The target is an archaeal glutamate 5-kinase: MTSNPKKTREELSGAKRIVVKIGTNCLTDENSKLDEKSIEKLADDLANLKENEKEVILVSSGAIGAGVGRLSLQKMPDNMESLQAASTVGQGALMRRYSENFEEYGLHVAQILLTQEDLTDPSRFQNFKNTIRILFKWGVIPIVNENDAVAVEEIRMGDNDPLSAFTASGAGADLLIMLTDVDGLHTGDPKKEKSAKPIRTVEKVTPGIEKLTEKTSGSDFGGMYTKVQAAKIATGEGIPVVVADAREVNVLKKILSGEEIGTLFLAQK

The starting nanobody, numbered sequentially along its chain, is: QLQLVESGGGLVQAGGSMRLSCAASRNIGIYVMGWHRQAPGKQRELVAKILYDFTAYADSVKGRFTISRDNTKNTVYLQMNSLKVEDTAVYYCAAFRPSTGETYWGQGTQVTVSS

Predicted starting complex, target first:
Amino acid sequence: MTSNPKKTREELSGAKRIVVKIGTNCLTDENSKLDEKSIEKLADDLANLKENEKEVILVSSGAIGAGVGRLSLQKMPDNMESLQAASTVGQGALMRRYSENFEEYGLHVAQILLTQEDLTDPSRFQNFKNTIRILFKWGVIPIVNENDAVAVEEIRMGDNDPLSAFTASGAGADLLIMLTDVDGLHTGDPKKEKSAKPIRTVEKVTPGIEKLTEKTSGSDFGGMYTKVQAAKIATGEGIPVVVADAREVNVLKKILSGEEIGTLFLAQK
Amino acid sequence: QLQLVESGGGLVQAGGSMRLSCAASRNIGIYVMGWHRQAPGKQRELVAKILYDFTAYADSVKGRFTISRDNTKNTVYLQMNSLKVEDTAVYYCAAFRPSTGETYWGQGTQVTVSS
């Protein structure tokens, strides 16, 4: 079956409930300090969705880095206890910045902290889904992050890509948008290969698509592997996924208007 | 319906090793996959579970058992090392789908550890 890319993209405008994930590299500068301009832009983009009567959830990363920056630590800690402690300081700072920016639009935010154990426990996951439902009824923007303070051995989920897919599934989202520092999946690593071309539509995540992300193991492009895996999860639940560059002007508006930016992963059904 | 078929069980001497396999009829990437066991006269208990990169183990098997998966083969494995007589049980593969709350079970495979 052949899809029409323009018509498929235009259908995204009908999404009512949208999960937006933002990665650590999009929220902090090179010194691990919170990038105020990036947070402001993200809040502006999300507020626009709320003004157009969309239900939005933000899945945020960056708490460990924000804590390192806020405490002016000389280097990233090399032990788990210090990273967990830094995340608690950073999570508070991050939530304050989100709250301040959204309050300029008259919007309230809610903090939801989860562990991977919560995602694998049926009763805890149901409580999470119920909380989201009520927050939507109140018009509050849920901001979900991993609870790093108690997430032992799971620091590897610090990019929150899998969390965003399960959040989208559990919340009954119509669309997952994953914002990163690259304009979607490419045919090779665009930082190393001049011939690399953006892939605008992925009809199905195949082993071939997965291999594109494995070519650059250990590079910036390595973060695309977890995004493709998250897309596989969400699209398997019938939720389309767009991976796009957070720095694109009006990125969320453009995606919902049907512009061919980033990579669209088609829902499976 | 997701179907799960366990294999790899049997008789093993204490101190030995064994690997169980669980073949799924569909893509397992969206499921919390797990192994449970039920010894004679006891309640079924969680042994190990895996979701994406997250793994968790019962205290009684930590350091001895390793759960893993191969999504290309839709298969989950339980590597059991340093086996003890008390590990004797029927081992069940389970798949929990968070979005629906549904759990699917295999029929089980017997593991017997002799002294």

All structures and binding effects described here come from computation rather than measurement.

In round 1, scoring of F to W at position 96, in the binder's CDR3, places its predicted binding above the starting design. F96 touches only target P122, whereas the larger indole also covers T120, D121 and F125, which probably explains the gain. Binder K49 adds a hydrogen bond to the target T120 backbone. This variant becomes the baseline, the best design so far, on which the next swap is made.

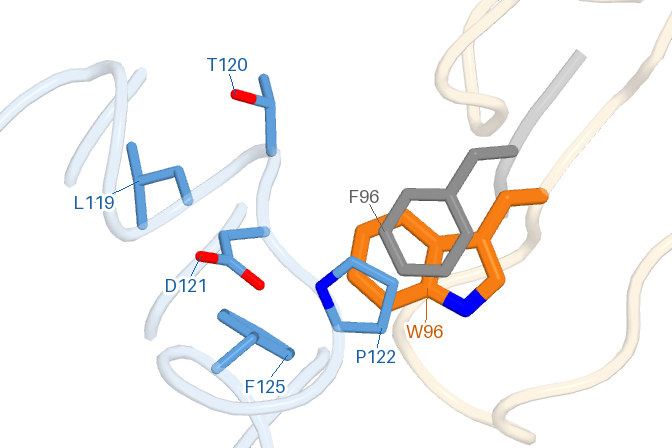
F to W at position 96, with the old side chain gray, the new one orange, and target residues including T120, P122 and F125 blue. In every panel, a dashed line is a polar contact in that particular model; some don't hold up in repeat predictions, and the text doesn't count them.

In round 2, the variant with K to H at position 49, in CDR2, is predicted to be a severely compromised binder. K49 forms a salt bridge with target E117 and hydrogen bonds with T120, which a shorter, mostly neutral histidine would be unlikely to preserve. No reliable bound structure emerges, and K49 stays.

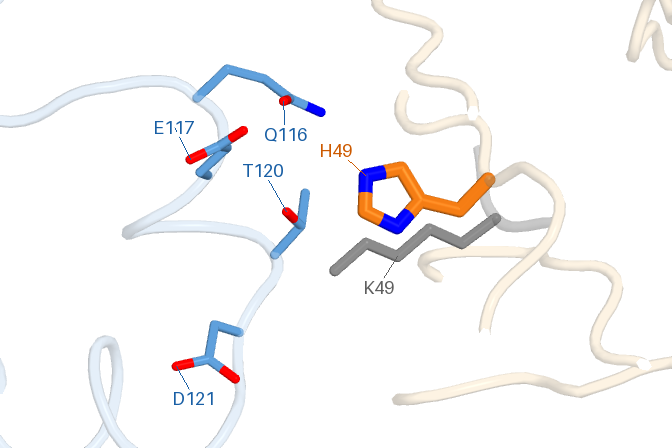
K to H at position 49, beside target E117 and T120.

Carrying S to E at position 99, in CDR3, the modelled complex of round 3 appears far less stable than the baseline. S99 hydrogen-bonds to target E237 and, through its backbone, to K129. The variant cannot be placed confidently, possibly because glutamate repels E237. S99 is retained.

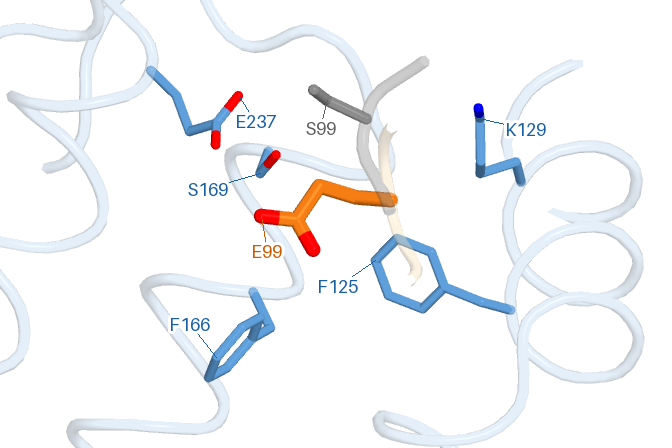
S to E at position 99, beside target K129 and E237.

As a result of F to S at position 54, in CDR2, predicted affinity drops in round 4. F54 rests against target Q116 and T120. Serine keeps the Q116 contact and makes backbone-mediated hydrogen bonds with Q116 and R156, but these apparently cannot replace the ring's packing against T120. The swap is discarded.

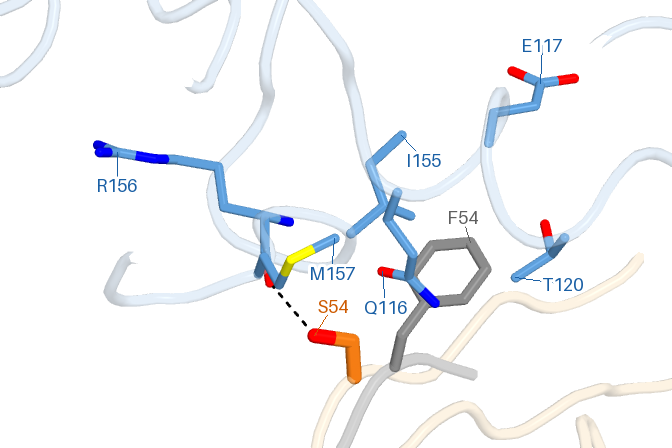
F to S at position 54, with target Q116, T120 and R156.

In round 5, it would seem that P to L at position 98, in CDR3, leaves predicted affinity higher. Proline lies against target F125, while leucine reaches both F125 and F166, plausibly burying more of this aromatic patch. Binder Y52 also gains contact with target F166, and binder D53 forms a salt bridge with target R156. L98 joins W96 in the baseline.

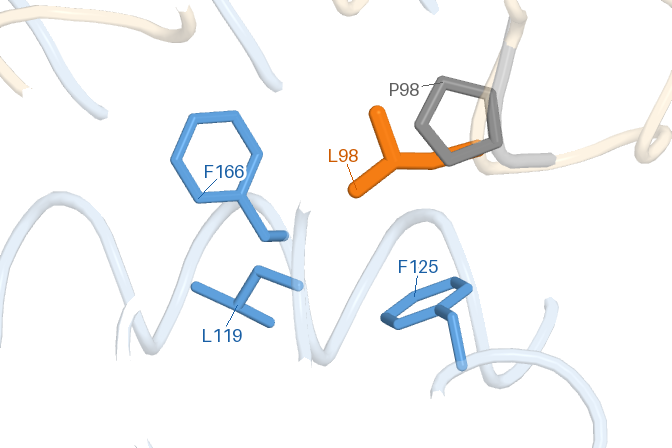
P to L at position 98, with target L119, F125 and F166.

The computed binding call for W to V at position 96, in round 6, is a loss. Tryptophan spans target T120, D121, P122 and F125, but the small valine only grazes P122. The salt bridges of binder K49 and D53 also disappear, as does the contact of Y52 with target Q229. W96 stays.

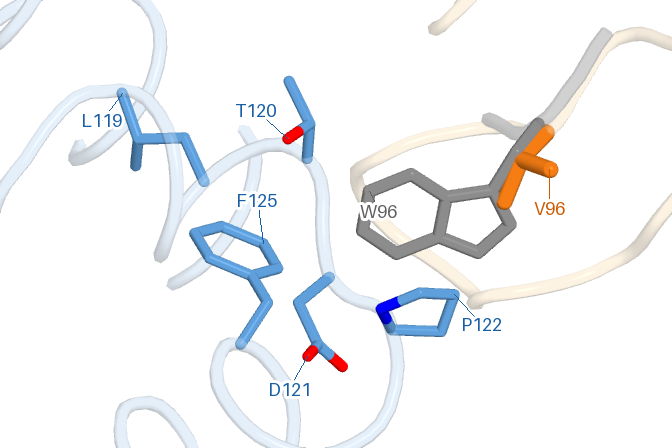
W to V at position 96, with target T120, P122 and F125.

In round 7, scoring of L to R at position 51, in CDR2, puts predicted binding far below the baseline. Arginine keeps leucine's contacts with target T120 and F166 and adds a hydrogen bond to the L119 backbone. However, binder K49 and D53 lose their salt bridges, and Y52 leaves target F166. The new side chain may disturb its neighbours' fit, and L51 is kept.

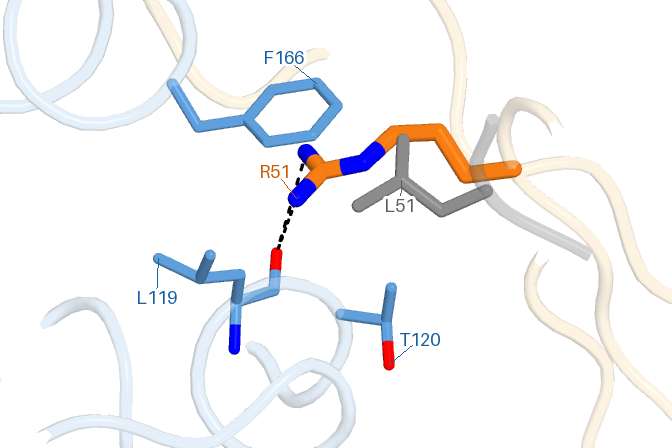
L to R at position 51, with target L119, T120 and F166.

In round 8, the variant with L to I at position 51 is modelled as a much poorer binder. Isoleucine still touches target T120 and F166, so its own contacts do not explain the result. The same neighbouring interactions vanish as with arginine, suggesting that leucine's shape matters as well as its hydrophobicity. The baseline is unchanged.

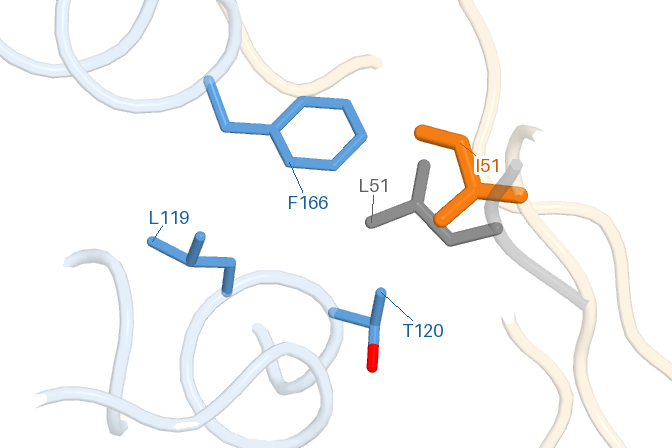
L to I at position 51, with target L119, T120 and F166.

With V to H at position 32, in CDR1, the predicted complex of round 9 appears far less stable than the baseline. Valine sits against target T120, where a larger, more polar ring may not fit. The variant yields no dependable pose to confirm this, and V32 remains.

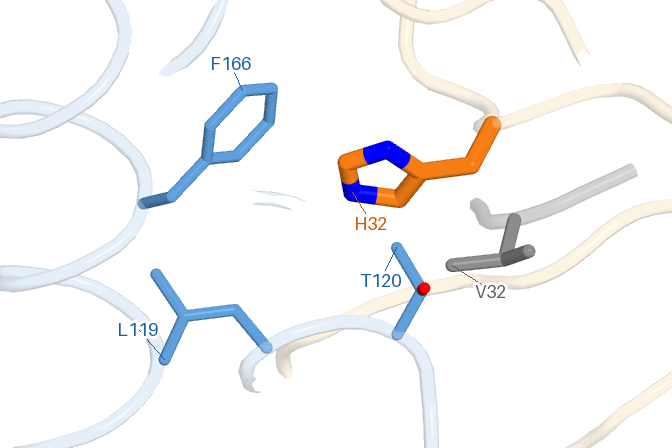
V to H at position 32, with target L119, T120 and F166.

As a result of Y to R at position 52, in CDR2, computed affinity falls in round 10. Tyrosine contacts target P162, F166 and Q229, while arginine keeps only the first two, and binder D53 loses its salt bridge. An aromatic ring probably suits this largely nonpolar surface better than a charge does. Y52 is retained.

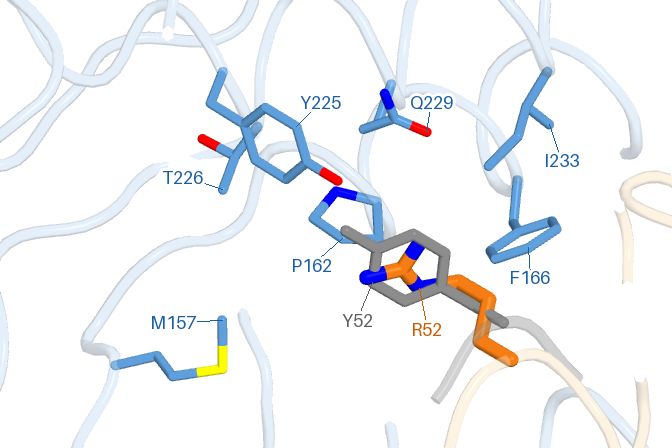
Y to R at position 52, with target P162, F166 and Q229.

In round 11, F to T at position 54 would seem to leave predicted affinity much lower. Threonine touches and hydrogen-bonds to target Q116 but gives up the ring's contacts with E117 and T120. Binder L51 gains target L119, yet the K49 and D53 salt bridges break and W96 loses target D121. As with serine, a small polar group appears to be a poor substitute, and F54 stays.

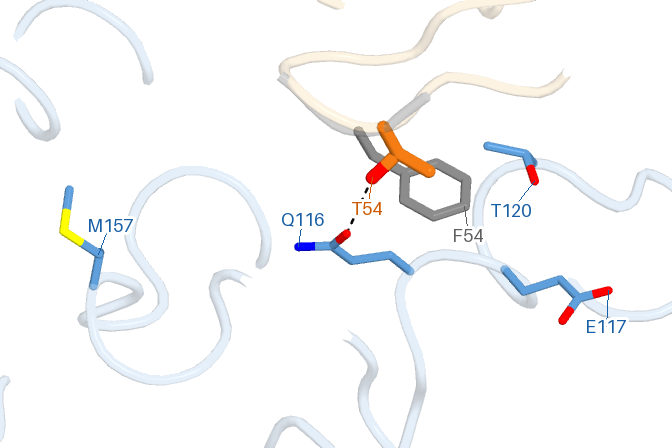
F to T at position 54, with target Q116, E117 and T120.

The predicted binding call for W to F at position 96, in round 12, is a loss. Restoring the starting residue shrinks its footprint to target P122 alone. This mirrors round 1 and supports the inference that tryptophan's breadth is what counts. W96 is kept.

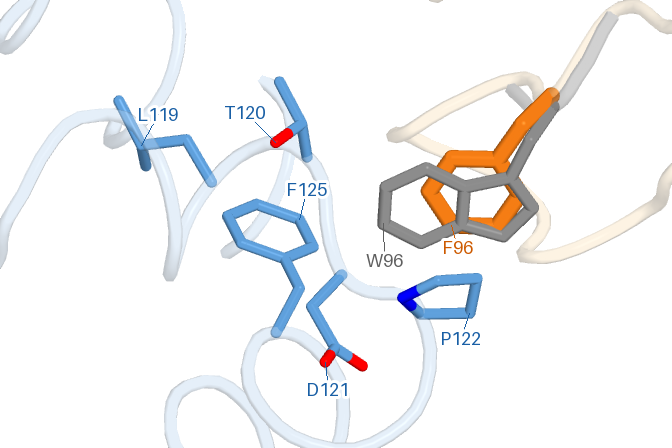
W to F at position 96, with target T120, P122 and F125.

In round 13, scoring of S to L at position 99 places predicted binding far below the baseline. The hydrogen bonds to target K129 and E237 are gone, and leucine only brushes those residues, S169 and G172. A nonpolar side chain seems to offer these charged neighbours little, and the swap is dropped.

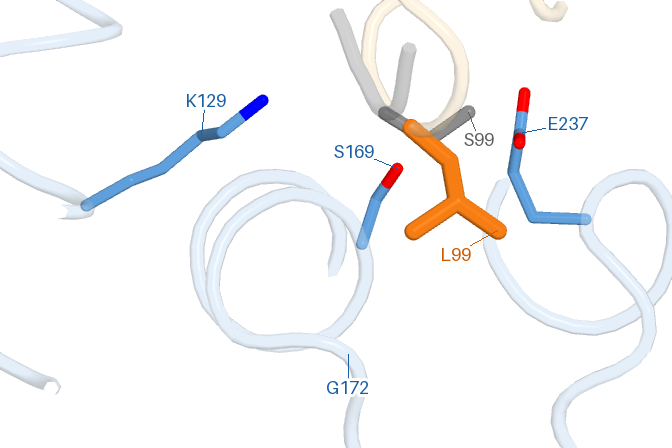
S to L at position 99, with target K129, S169 and E237.

In round 14, the variant with G to E at position 29, in CDR1, is predicted to be an improved binder. Glycine scarcely reaches target I233, whereas glutamate lies along K232 and forms a salt bridge with it. The new pairing apparently outweighs the loss of the bridge between binder D53 and target R156. E29 enters the baseline.

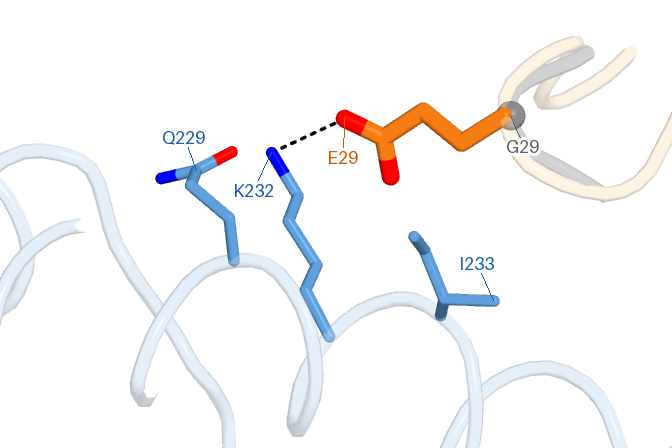
G to E at position 29, with target Q229, K232 and I233.

Carrying S to R at position 99, the modelled complex of round 15 appears about as stable as the baseline. Arginine keeps the backbone hydrogen bond to target K129, leans on S169 and E237, and replaces serine's hydrogen bond to E237 with a salt bridge. The cost of ordering and desolvating a long side chain may offset these additions. S99 stays.

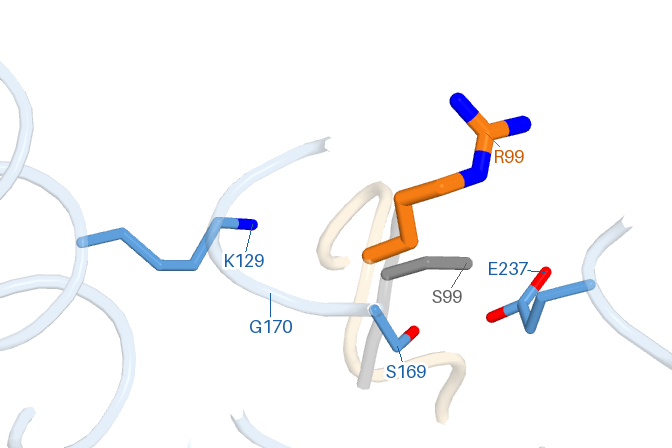
S to R at position 99, with target K129, S169 and E237.

As a result of S to N at position 99, predicted affinity declines in round 16. Asparagine preserves the hydrogen bonds to target K129 and E237, so its own contacts do not account for the decline. Neighbouring binder L98 loses its backbone hydrogen bond to K129, which may reflect a shift in the loop. The swap is not kept.

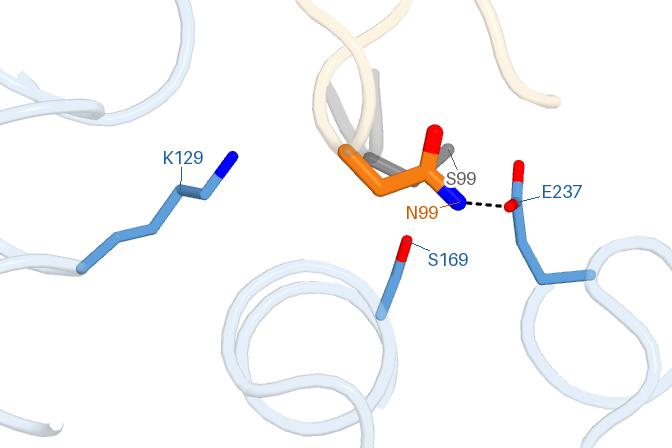
S to N at position 99, with target K129, S169 and E237.

The best design overall combines G to E at position 29, F to W at position 96 and P to L at position 98. It is predicted to bind far better than the start, with moderate confidence in its modelled interface.

Its sequence is: QLQLVESGGGLVQAGGSMRLSCAASRNIEIYVMGWHRQAPGKQRELVAKILYDFTAYADSVKGRFTISRDNTKNTVYLQMNSLKVEDTAVYYCAAWRLSTGETYWGQGTQVTVSS

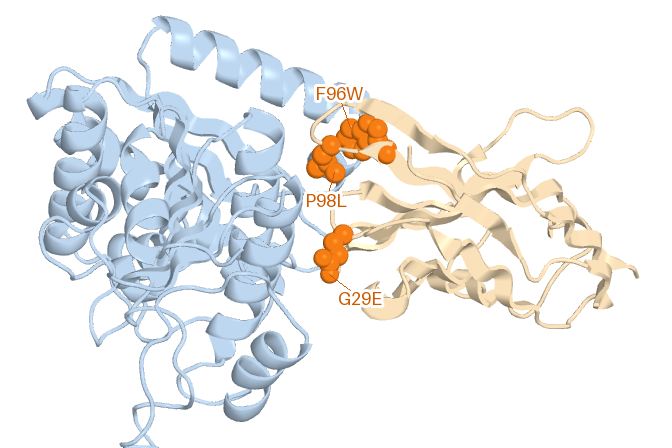
The whole final complex, with the target pale blue, the binder pale orange, and side chains that differ from the start as orange spheres.

Against this target, the predictions favor close nonpolar packing around T120, P122, F125 and F166. The binder supplies it with a broad tryptophan at 96, leucines at 51 and 98, a compact valine at 32, and aromatic rings at 52 and 54. They also favor complementary charges, with binder K49 facing target E117, binder E29 facing target K232, and binder R97 facing target E237, although position 97 is never varied. Position 99 does best with a hydrogen-bond donor for target E237 that preserves the loop's backbone bonds to K129, and serine and arginine serve about equally.

The predictions disfavor smaller side chains at 96, small polar residues at 54, histidine at 32 or 49, arginine at 51 or 52, and glutamate, leucine or asparagine at 99. Even the conservative isoleucine at 51 carries a large predicted cost, and an added hydrogen bond does not appear to repay the loss of surrounding packing or salt bridges.